Engineering a nanobody against an S-adenosyl-L-methionine hydroxide adenosyltransferase domain

The target is an S-adenosyl-L-methionine hydroxide adenosyltransferase C-terminal domain-containing protein from Planctomycetota.

Target sequence: MAHRIEGKVVSISDEGNLVTDIPNEQLMNAPAGEAVTVRCDEHVTHGIFGPDHSEPDFTLIALRGAAGTLELCIVGDSAKIMLGVRVGEKVTVDW

Starting nanobody, numbered sequentially along the chain: QVQLVESGGGMVQPGGSLRLSCAASGFTFSDGKMSWVRRAPGKGPEWVSDISSDGSRTYYADSVKGRFTISRDNAKNTLYLQMNSLKPEDTALYYCVKLYPSGRRDLVSWGQGTQVTVSS

Here is the predicted structure of the unmutated complex.
């Protein structure tokens, strides 16, 4: 059975991450690895990571945010600046 | 390989104009939005403008609205920034920015930048 979660960007963190309204609890059953697809605007990333990830600099990733919701991040940079995404932009998670 | 090459910068007096270009290769140019970002001396990066994949939606930082126009020519794989009424505070290294798929992740890519200097 396919799964789809919809939400939106609601704020920008101090690090420049896109903070969504998708609670981490809704992601509990998402598979590990690349089977999960996260989309925002025209941007796509695969997988959802924790804060202790080792992903390379300048990579777009989805994070289980410390504030309890999904975030989008450019490792080592500001996602807001590099992606040009605004508050209110739709976010989807599919697996 | 993905390549982004900015050009068109230079020295110009306040009130002048420049047109920046970003030539792209190594990926399907029309598949995503593109952006201009600038870095002034001693400052962090500042977002300038975006354009959607088909060119139908454009967005600008407040500091450049009414003076700068972003455009793209998907047939020529080229992004443009027309800069009018330039001010000293527009002095910066200007980059075009694109995310493109690479294996499991989209990577952020930018070129080496083109320098814009606005001074008398």
């Amino acid at each position: 059975m396919a799964h789809r979660i919809e939400g939106k960007v609601v704020s920008i963190s101090d690090e420049g991450n896109l903070v969504t309204d998708i609670p981490n609890e809704q992601l509990m059953n998402a598979p590990a690895g690349e089977a999960v697809t996260v989309r925002c605007d025209e941007h796509v990333t695969h997988g959802i990571f924790g804060p202790d990830h080792s992903e390379p600099d300048f990579t777009l990733i989805a994070l289980r945010g410390a504030a309890g919701t999904l975030e989008l991040c450019i490792v080592g940079d500001s996602a807001k600046i590099m992606l040009g995404v605004r508050v209110g932009e739709k976010v989807t998670v599919d697996w | 390989q993905v390549q982004l090459v900015e050009s068109g910068g230079g020295m110009v007096q306040p009130g002048g104009s420049l047109r920046l270009s970003c030539a792209a290769s190594g990926f399907t140019f029309s598949d995503g939005k593109m952006s201009w970002v600038r870095r002034a001396p001693g400052k962090g990066p500042e977002w300038v403008s975006d354009i959607s994949s088909d060119g139908s939606r454009t967005y600008y930082a407040d500091s450049v609205k009414g003076r700068f126009t972003i455009s793209r020519d998907n047939a020529k794989n080229t992004l443009y920034l027309q800069m009018n009424s330039l001010k000293p505070e527009d002095t910066a290294l200007y980059y075009c920015v694109k995310l493109y798929p690479s294996g499991r992740r989209d990577l952020v890519s930018w070129g080496q930048g083109t320098q814009v200097t606005v001074s008398s």

All structures and binding outcomes here are predictions from modelled complexes of binder and target, not measurements.

Carrying p.Val108Glu in CDR3, the binder forms a weaker predicted interaction than the starting design, which remains the running best. Val108 rests against target Ile74 and Met82, and its backbone hydrogen-bonds to that of target Phe58. The variant cannot be placed reliably, but a charged side chain probably suits this hydrophobic site poorly.

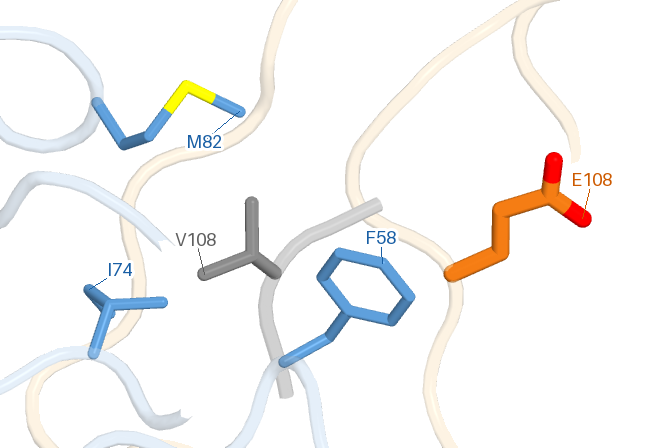
The p.Val108Glu variant overlaid on the earlier pose, with the old side chain gray, the new one orange, and target Phe58, Ile74 and Met82 blue. Throughout, dashed lines are the polar contacts of just the one model drawn; the description keeps to bonds found in a majority of the models.

The CDR3 pair p.Val97Met/p.Arg105Phe is predicted to make a worse binder. Val97 contacts target Met82, while Arg105 forms salt bridges with target Glu34 and Glu55, which phenylalanine cannot do. No dependable pose emerges, and the effects of the mutations cannot be separated here.

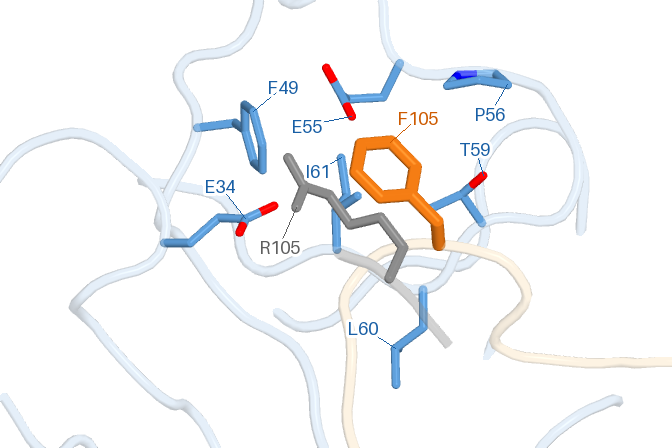
The p.Arg105Phe mutation overlaid on the earlier pose, near target Glu34, Phe49, Glu55 and Thr59.

Benchmarked against the running best, p.Val108Thr ranks lower for predicted binding, and its pose is uncertain. Threonine has nearly the shape of valine but trades a methyl for a hydroxyl, which suggests that even modest polarity is unwelcome beside target Ile74 and Met82.

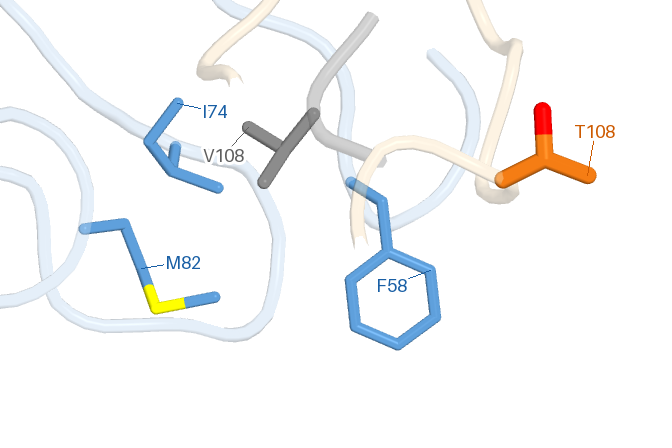
The p.Val108Thr variant overlaid on the earlier pose, with target Phe58, Ile74 and Met82.

If the binder is given p.Asp106Ser in CDR3, it is expected to bind better, and this variant becomes the running best. Aspartate offers only a backbone hydrogen bond to target Leu60. Serine keeps it, packs against that leucine and hydrogen-bonds to the backbone of target Val44, although binder Arg105 leaves target Phe49. A small, neutral hydroxyl plausibly fits along these strands better than a carboxylate.

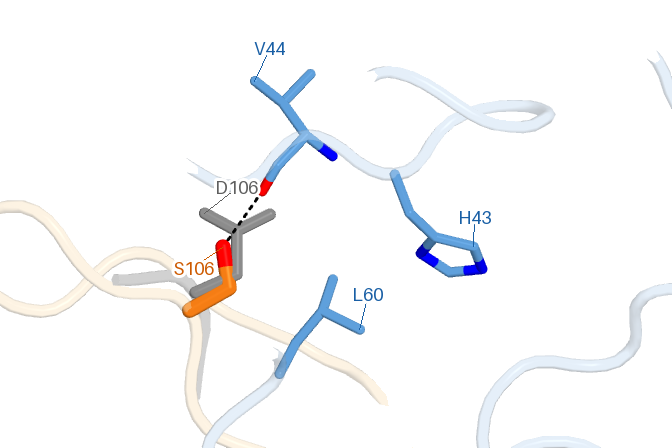
The p.Asp106Ser mutation with target His43, Val44 and Leu60.

With p.Gly32Ser in CDR1, the modelled interaction is far weaker than that of the running best. Gly32 only grazes target Glu42, and the variant has no reliable pose, so contacts do not explain the loss. The loop may need the small size or backbone freedom of glycine.

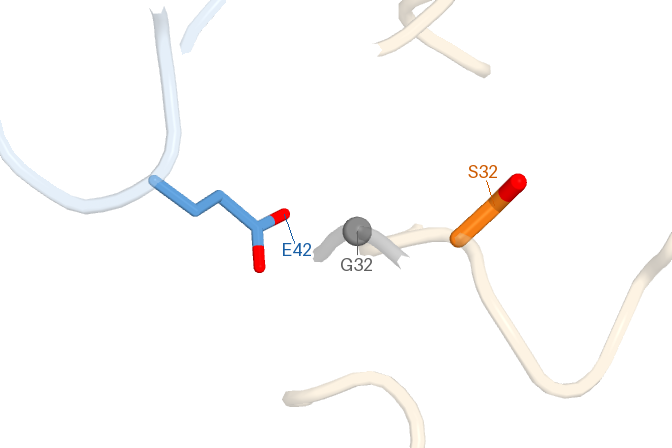
The p.Gly32Ser mutation near target Glu42.

The CDR3 pair p.Arg104Tyr/p.Leu107Arg gives a better predicted binder and is carried forward. Tyr104 gives up the salt bridge to target Glu34 but still lies against it, and adds packing and a backbone hydrogen bond with target His46. Where Leu107 simply touches target Thr59, Arg107 hydrogen-bonds to it and to the backbone of target Asp57. Binder Arg105 also gains contacts with target His46 and Phe49. The richer hydrogen bonding may explain the gain, though neither mutation can be credited alone.

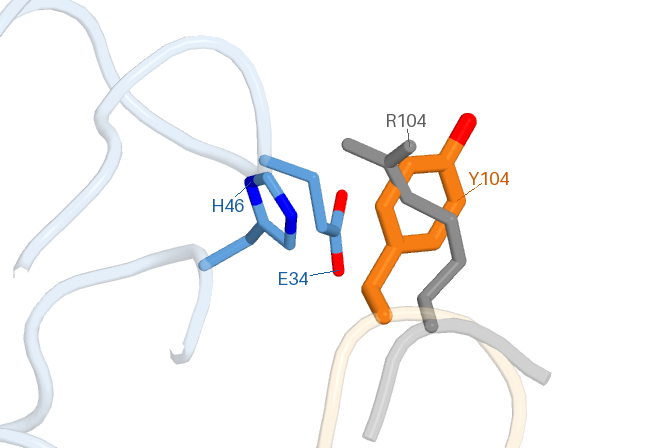
The p.Arg104Tyr mutation with target Glu34 and His46.

Compared with the running best, p.Leu99Thr/p.Val108Phe ranks far lower for predicted binding. Leu99, in CDR3, nestles among target His43, Leu60 and Leu83, whereas threonine only hydrogen-bonds to the histidine. Phe108 extends its contacts to target Asp77 and Met82. Lost hydrophobic packing at binder position 99, crowding at 108, or both could be responsible.

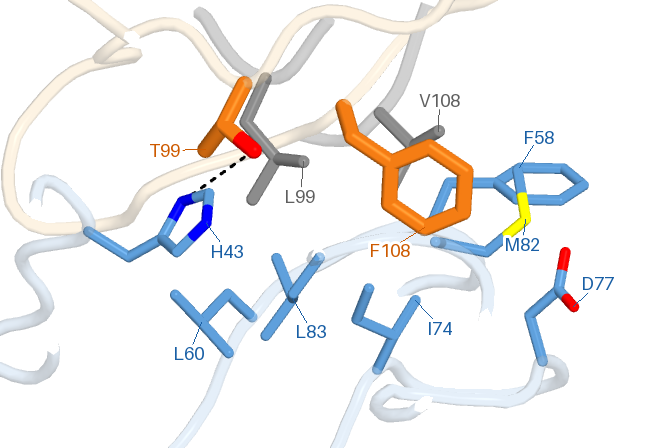
The p.Leu99Thr/p.Val108Phe pair with target His43, Phe58, Leu60, Ile74, Met82 and Leu83.

Given p.Arg105Phe alone, the binder is expected to bind worse. The ring packs against target Phe49, Thr59 and Ile61, but the salt bridges to target Glu34 and Glu55 disappear, as does a hydrogen bond to the backbone of target His46. Hydrophobic contact apparently does not repay the loss of charge pairing.

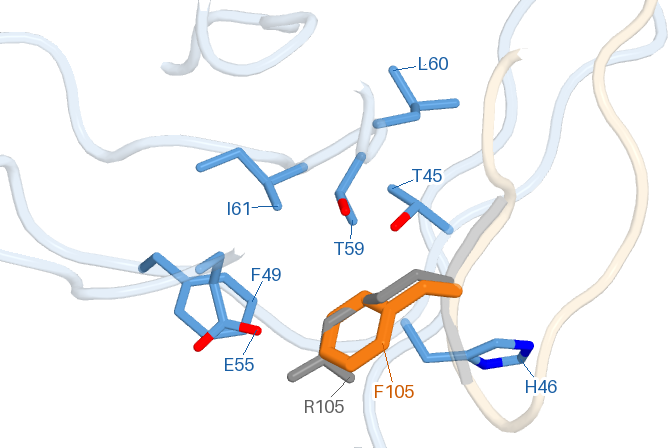
The p.Arg105Phe mutation with target His46, Phe49, Glu55, Thr59 and Ile61.

Carrying p.Lys33Thr in CDR1, the binder has a weaker computed interaction than the running best. Lys33 forms a salt bridge with target Asp41, lies along target His43 and reaches the backbone of target Gly84. Threonine bonds only to target Glu42, probably lacking both the length and the charge for this site.

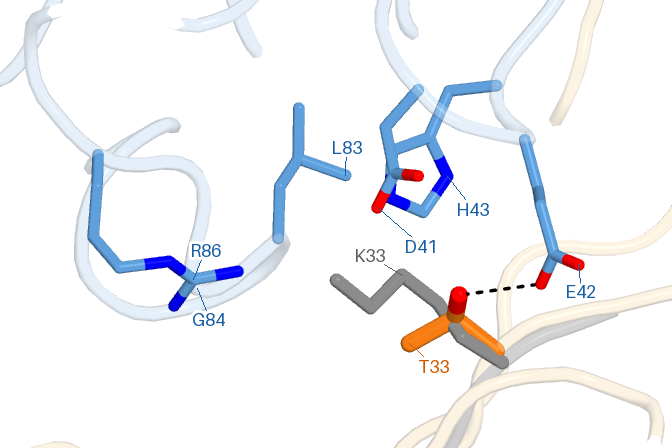
The p.Lys33Thr mutation with target Asp41, Glu42, His43 and Gly84.

The mutation p.Ser106Thr is predicted to make a worse binder. Threonine preserves the contacts of serine with target Val44 and Leu60, but binder Tyr104 and Arg105 lose their hydrogen bonds to the backbone of target His46. The added methyl may nudge the loop out of its preferred position.

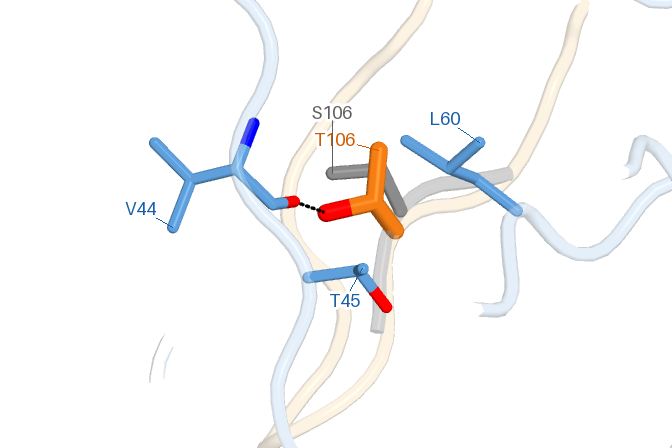
The p.Ser106Thr mutation with target Val44, Thr45 and Leu60.

Set against the running best, p.Arg107Gly/p.Val108Ile ranks far lower for computed binding. Gly107 loses the hydrogen bonds to target Asp57 and Thr59, while Ile108 keeps the contacts of valine and adds target Met82. This points toward the glycine, which may also loosen the loop, but neither mutation is tested alone.

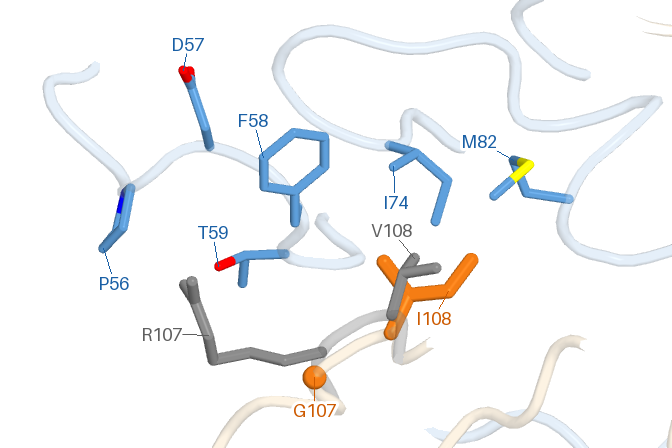
The p.Arg107Gly/p.Val108Ile pair with target Asp57, Phe58, Thr59, Ile74 and Met82.

If the binder receives p.Arg57Gly in CDR2, it is predicted to bind worse. Arg57 forms salt bridges with target Asp41 and Glu42, and glycine makes no lasting contact. Positive charge opposite this acidic loop therefore appears useful.

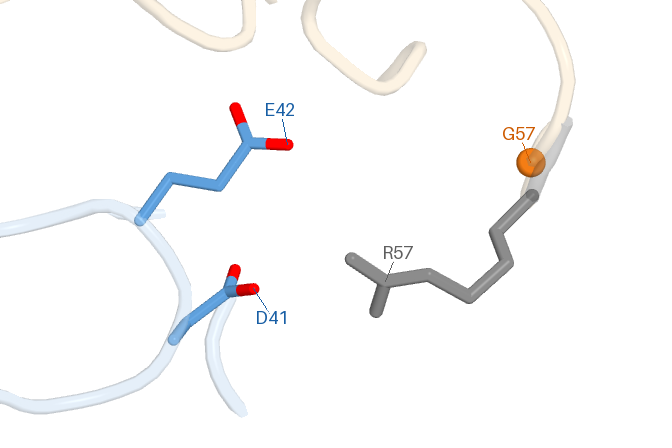
The p.Arg57Gly mutation with target Asp41 and Glu42.

With p.Ser52His/p.Tyr59Arg in CDR2, the predicted interaction roughly matches that of the running best, and the pair is not kept. Ser52 scarcely reaches target Glu42, whereas histidine packs against it and hydrogen-bonds to target Asp41. Binder position 59 trades packing on target Arg86 for a salt bridge with target Glu89. These gains may be offset as binder Lys33 and Asp50 lose contacts with target Gly84.

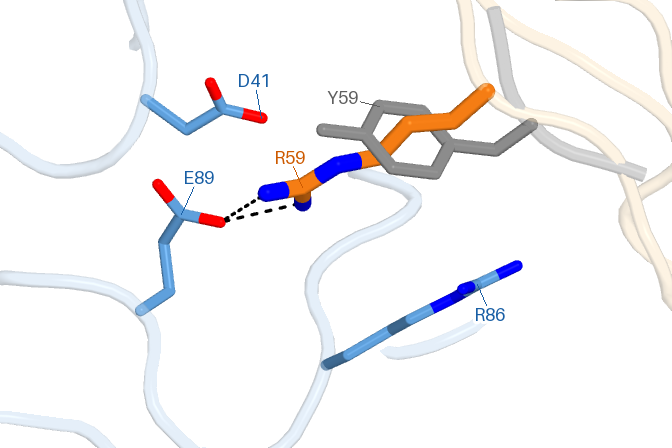
The p.Tyr59Arg mutation with target Asp41, Arg86 and Glu89.

The CDR3 mutation p.Pro101Thr yields a better predicted binder, which becomes the running best. Neither residue holds a steady contact with the target. Binder Val108 regains target Met82, while the hydrogen bonds to target His46 and the packing on target Phe49 are lost. The contacts offer no clear explanation; replacing the rigid proline may let the loop settle more comfortably.

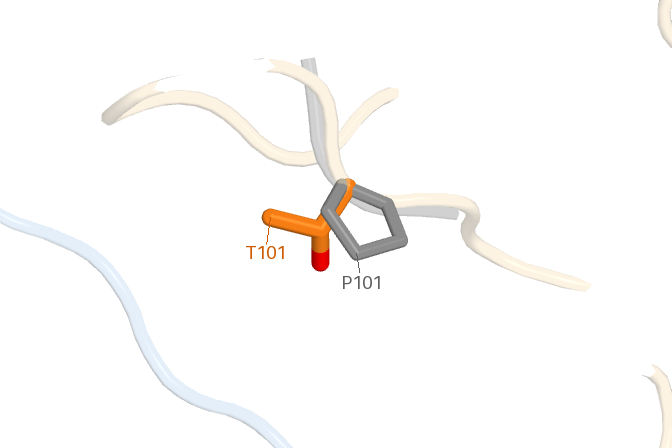
The p.Pro101Thr mutation, with no target residue close enough to be drawn.

Benchmarked against this running best, p.Ser52Tyr ranks lower for predicted binding. Tyrosine adds packing on target Asp41 and Glu42 and a hydrogen bond to the aspartate, but binder Arg57 loses its salt bridge to that same residue. The ring seems to displace a more valuable interaction than it supplies.

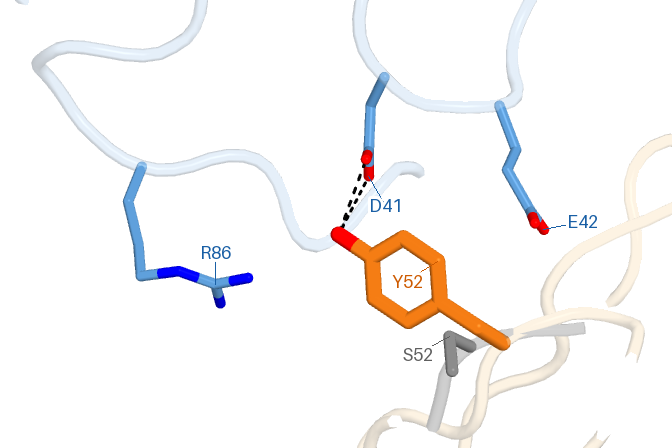
The p.Ser52Tyr mutation with target Asp41, Glu42 and Arg86.

Given p.Tyr104Phe, the binder is expected to bind about as well as before, and tyrosine is retained. Either ring lies against target Glu34 and His46, so the hydroxyl appears dispensable.

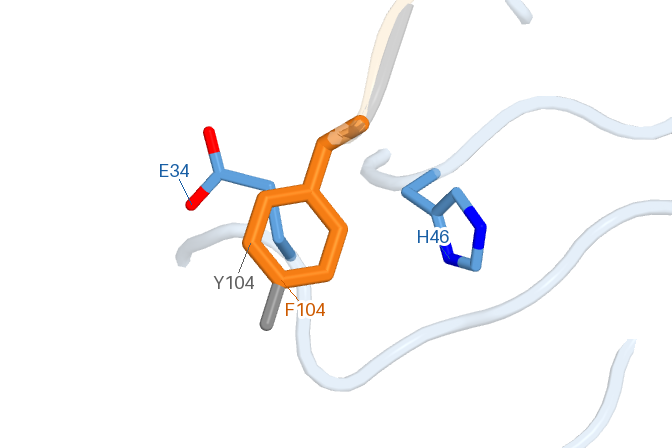
The p.Tyr104Phe mutation with target Glu34 and His46.

Carrying p.Ser52Met/p.Tyr59Phe, the binder forms a weaker modelled interaction than the running best. Phe59 keeps the contact with target Arg86 and Met52 packs against target Glu42, but binder Arg57 loses its salt bridges to target Asp41 and Glu42. Bulk at binder position 52 may again be interfering, although a cost from the missing hydroxyl cannot be excluded.

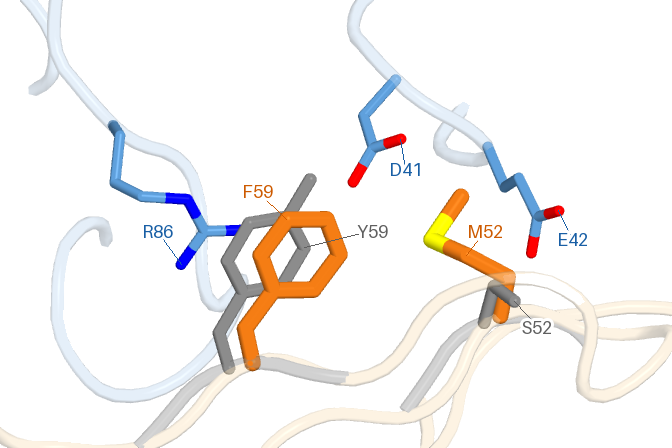
The p.Ser52Met/p.Tyr59Phe pair with target Asp41, Glu42 and Arg86.

The pair p.Arg105Phe/p.Ser106Glu is predicted to make a far worse binder. Phe105 again forfeits the salt bridges to target Glu34 and Glu55. Glu106 retains hydrogen bonds to target Val44 and Leu60 and adds contact with target His43, but brings negative charge toward an acidic surface. That may compound the loss seen with Phe105 alone in an earlier design.

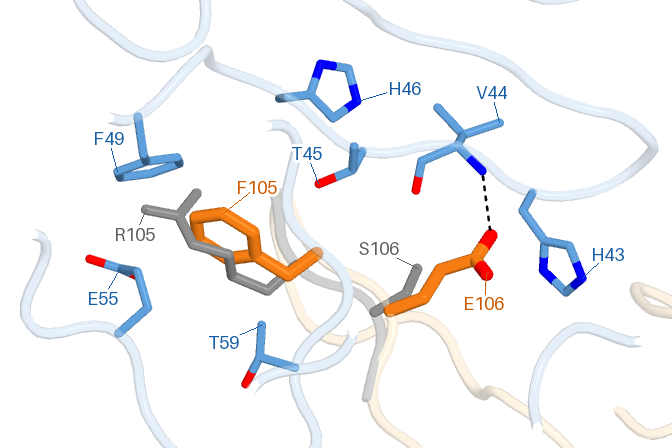
The p.Arg105Phe/p.Ser106Glu pair with target His43, Val44, Phe49, Glu55 and Thr59.

Compared with the running best, p.Lys33Asn ranks far lower for predicted binding. Asparagine replaces the salt bridge to target Asp41 with a hydrogen bond and no longer reaches target His43 or Gly84. As with threonine, a short neutral side chain seems unable to stand in for lysine.

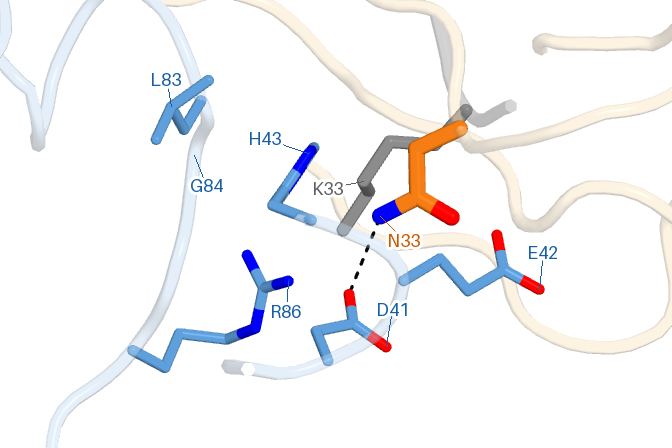
The p.Lys33Asn mutation with target Asp41, Glu42, His43 and Gly84.

The best design overall carries p.Pro101Thr/p.Arg104Tyr/p.Asp106Ser/p.Leu107Arg. It is predicted to bind far better than the starting nanobody, and its interface is modelled with confidence.

Final sequence: QVQLVESGGGMVQPGGSLRLSCAASGFTFSDGKMSWVRRAPGKGPEWVSDISSDGSRTYYADSVKGRFTISRDNAKNTLYLQMNSLKPEDTALYYCVKLYTSGYRSRVSWGQGTQVTVSS

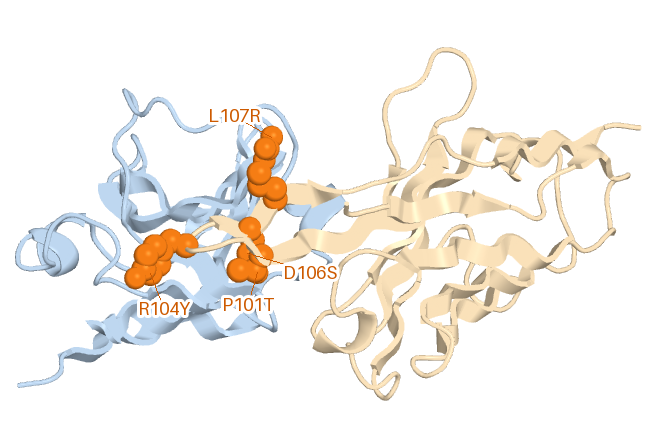
The final complex, with the target pale blue, the binder pale orange and the side chains that differ from the start as orange spheres.

The predictions favor a binder that meets the acidic residues of this target with long, positive side chains: Lys33 and Arg57 opposite target Asp41 and Glu42, and Arg105 opposite target Glu34 and Glu55. They also favor hydrophobic residues at binder positions 99 and 108, with leucine against target His43, Leu60 and Leu83, and valine against target Phe58, Ile74 and Met82. Binder framework residues Val37, Pro45 and Trp47 cover target Ile81, and Trp110 covers target Phe58, although no variant tests them.

Along CDR3, whose backbone pairs with target Phe58 and Leu60, the models prefer a small serine at 106 and threonine over proline at 101. They favor an aromatic ring at 104 together with arginine at 107. The changes they disfavor are polarity at 108, acidic or branched residues at 106, serine in place of Gly32, and bulk at 52 that costs binder Arg57 its charge pairing. On this surface, added contacts do not appear to make up for losing the salt bridges of binder positions 33, 57 and 105.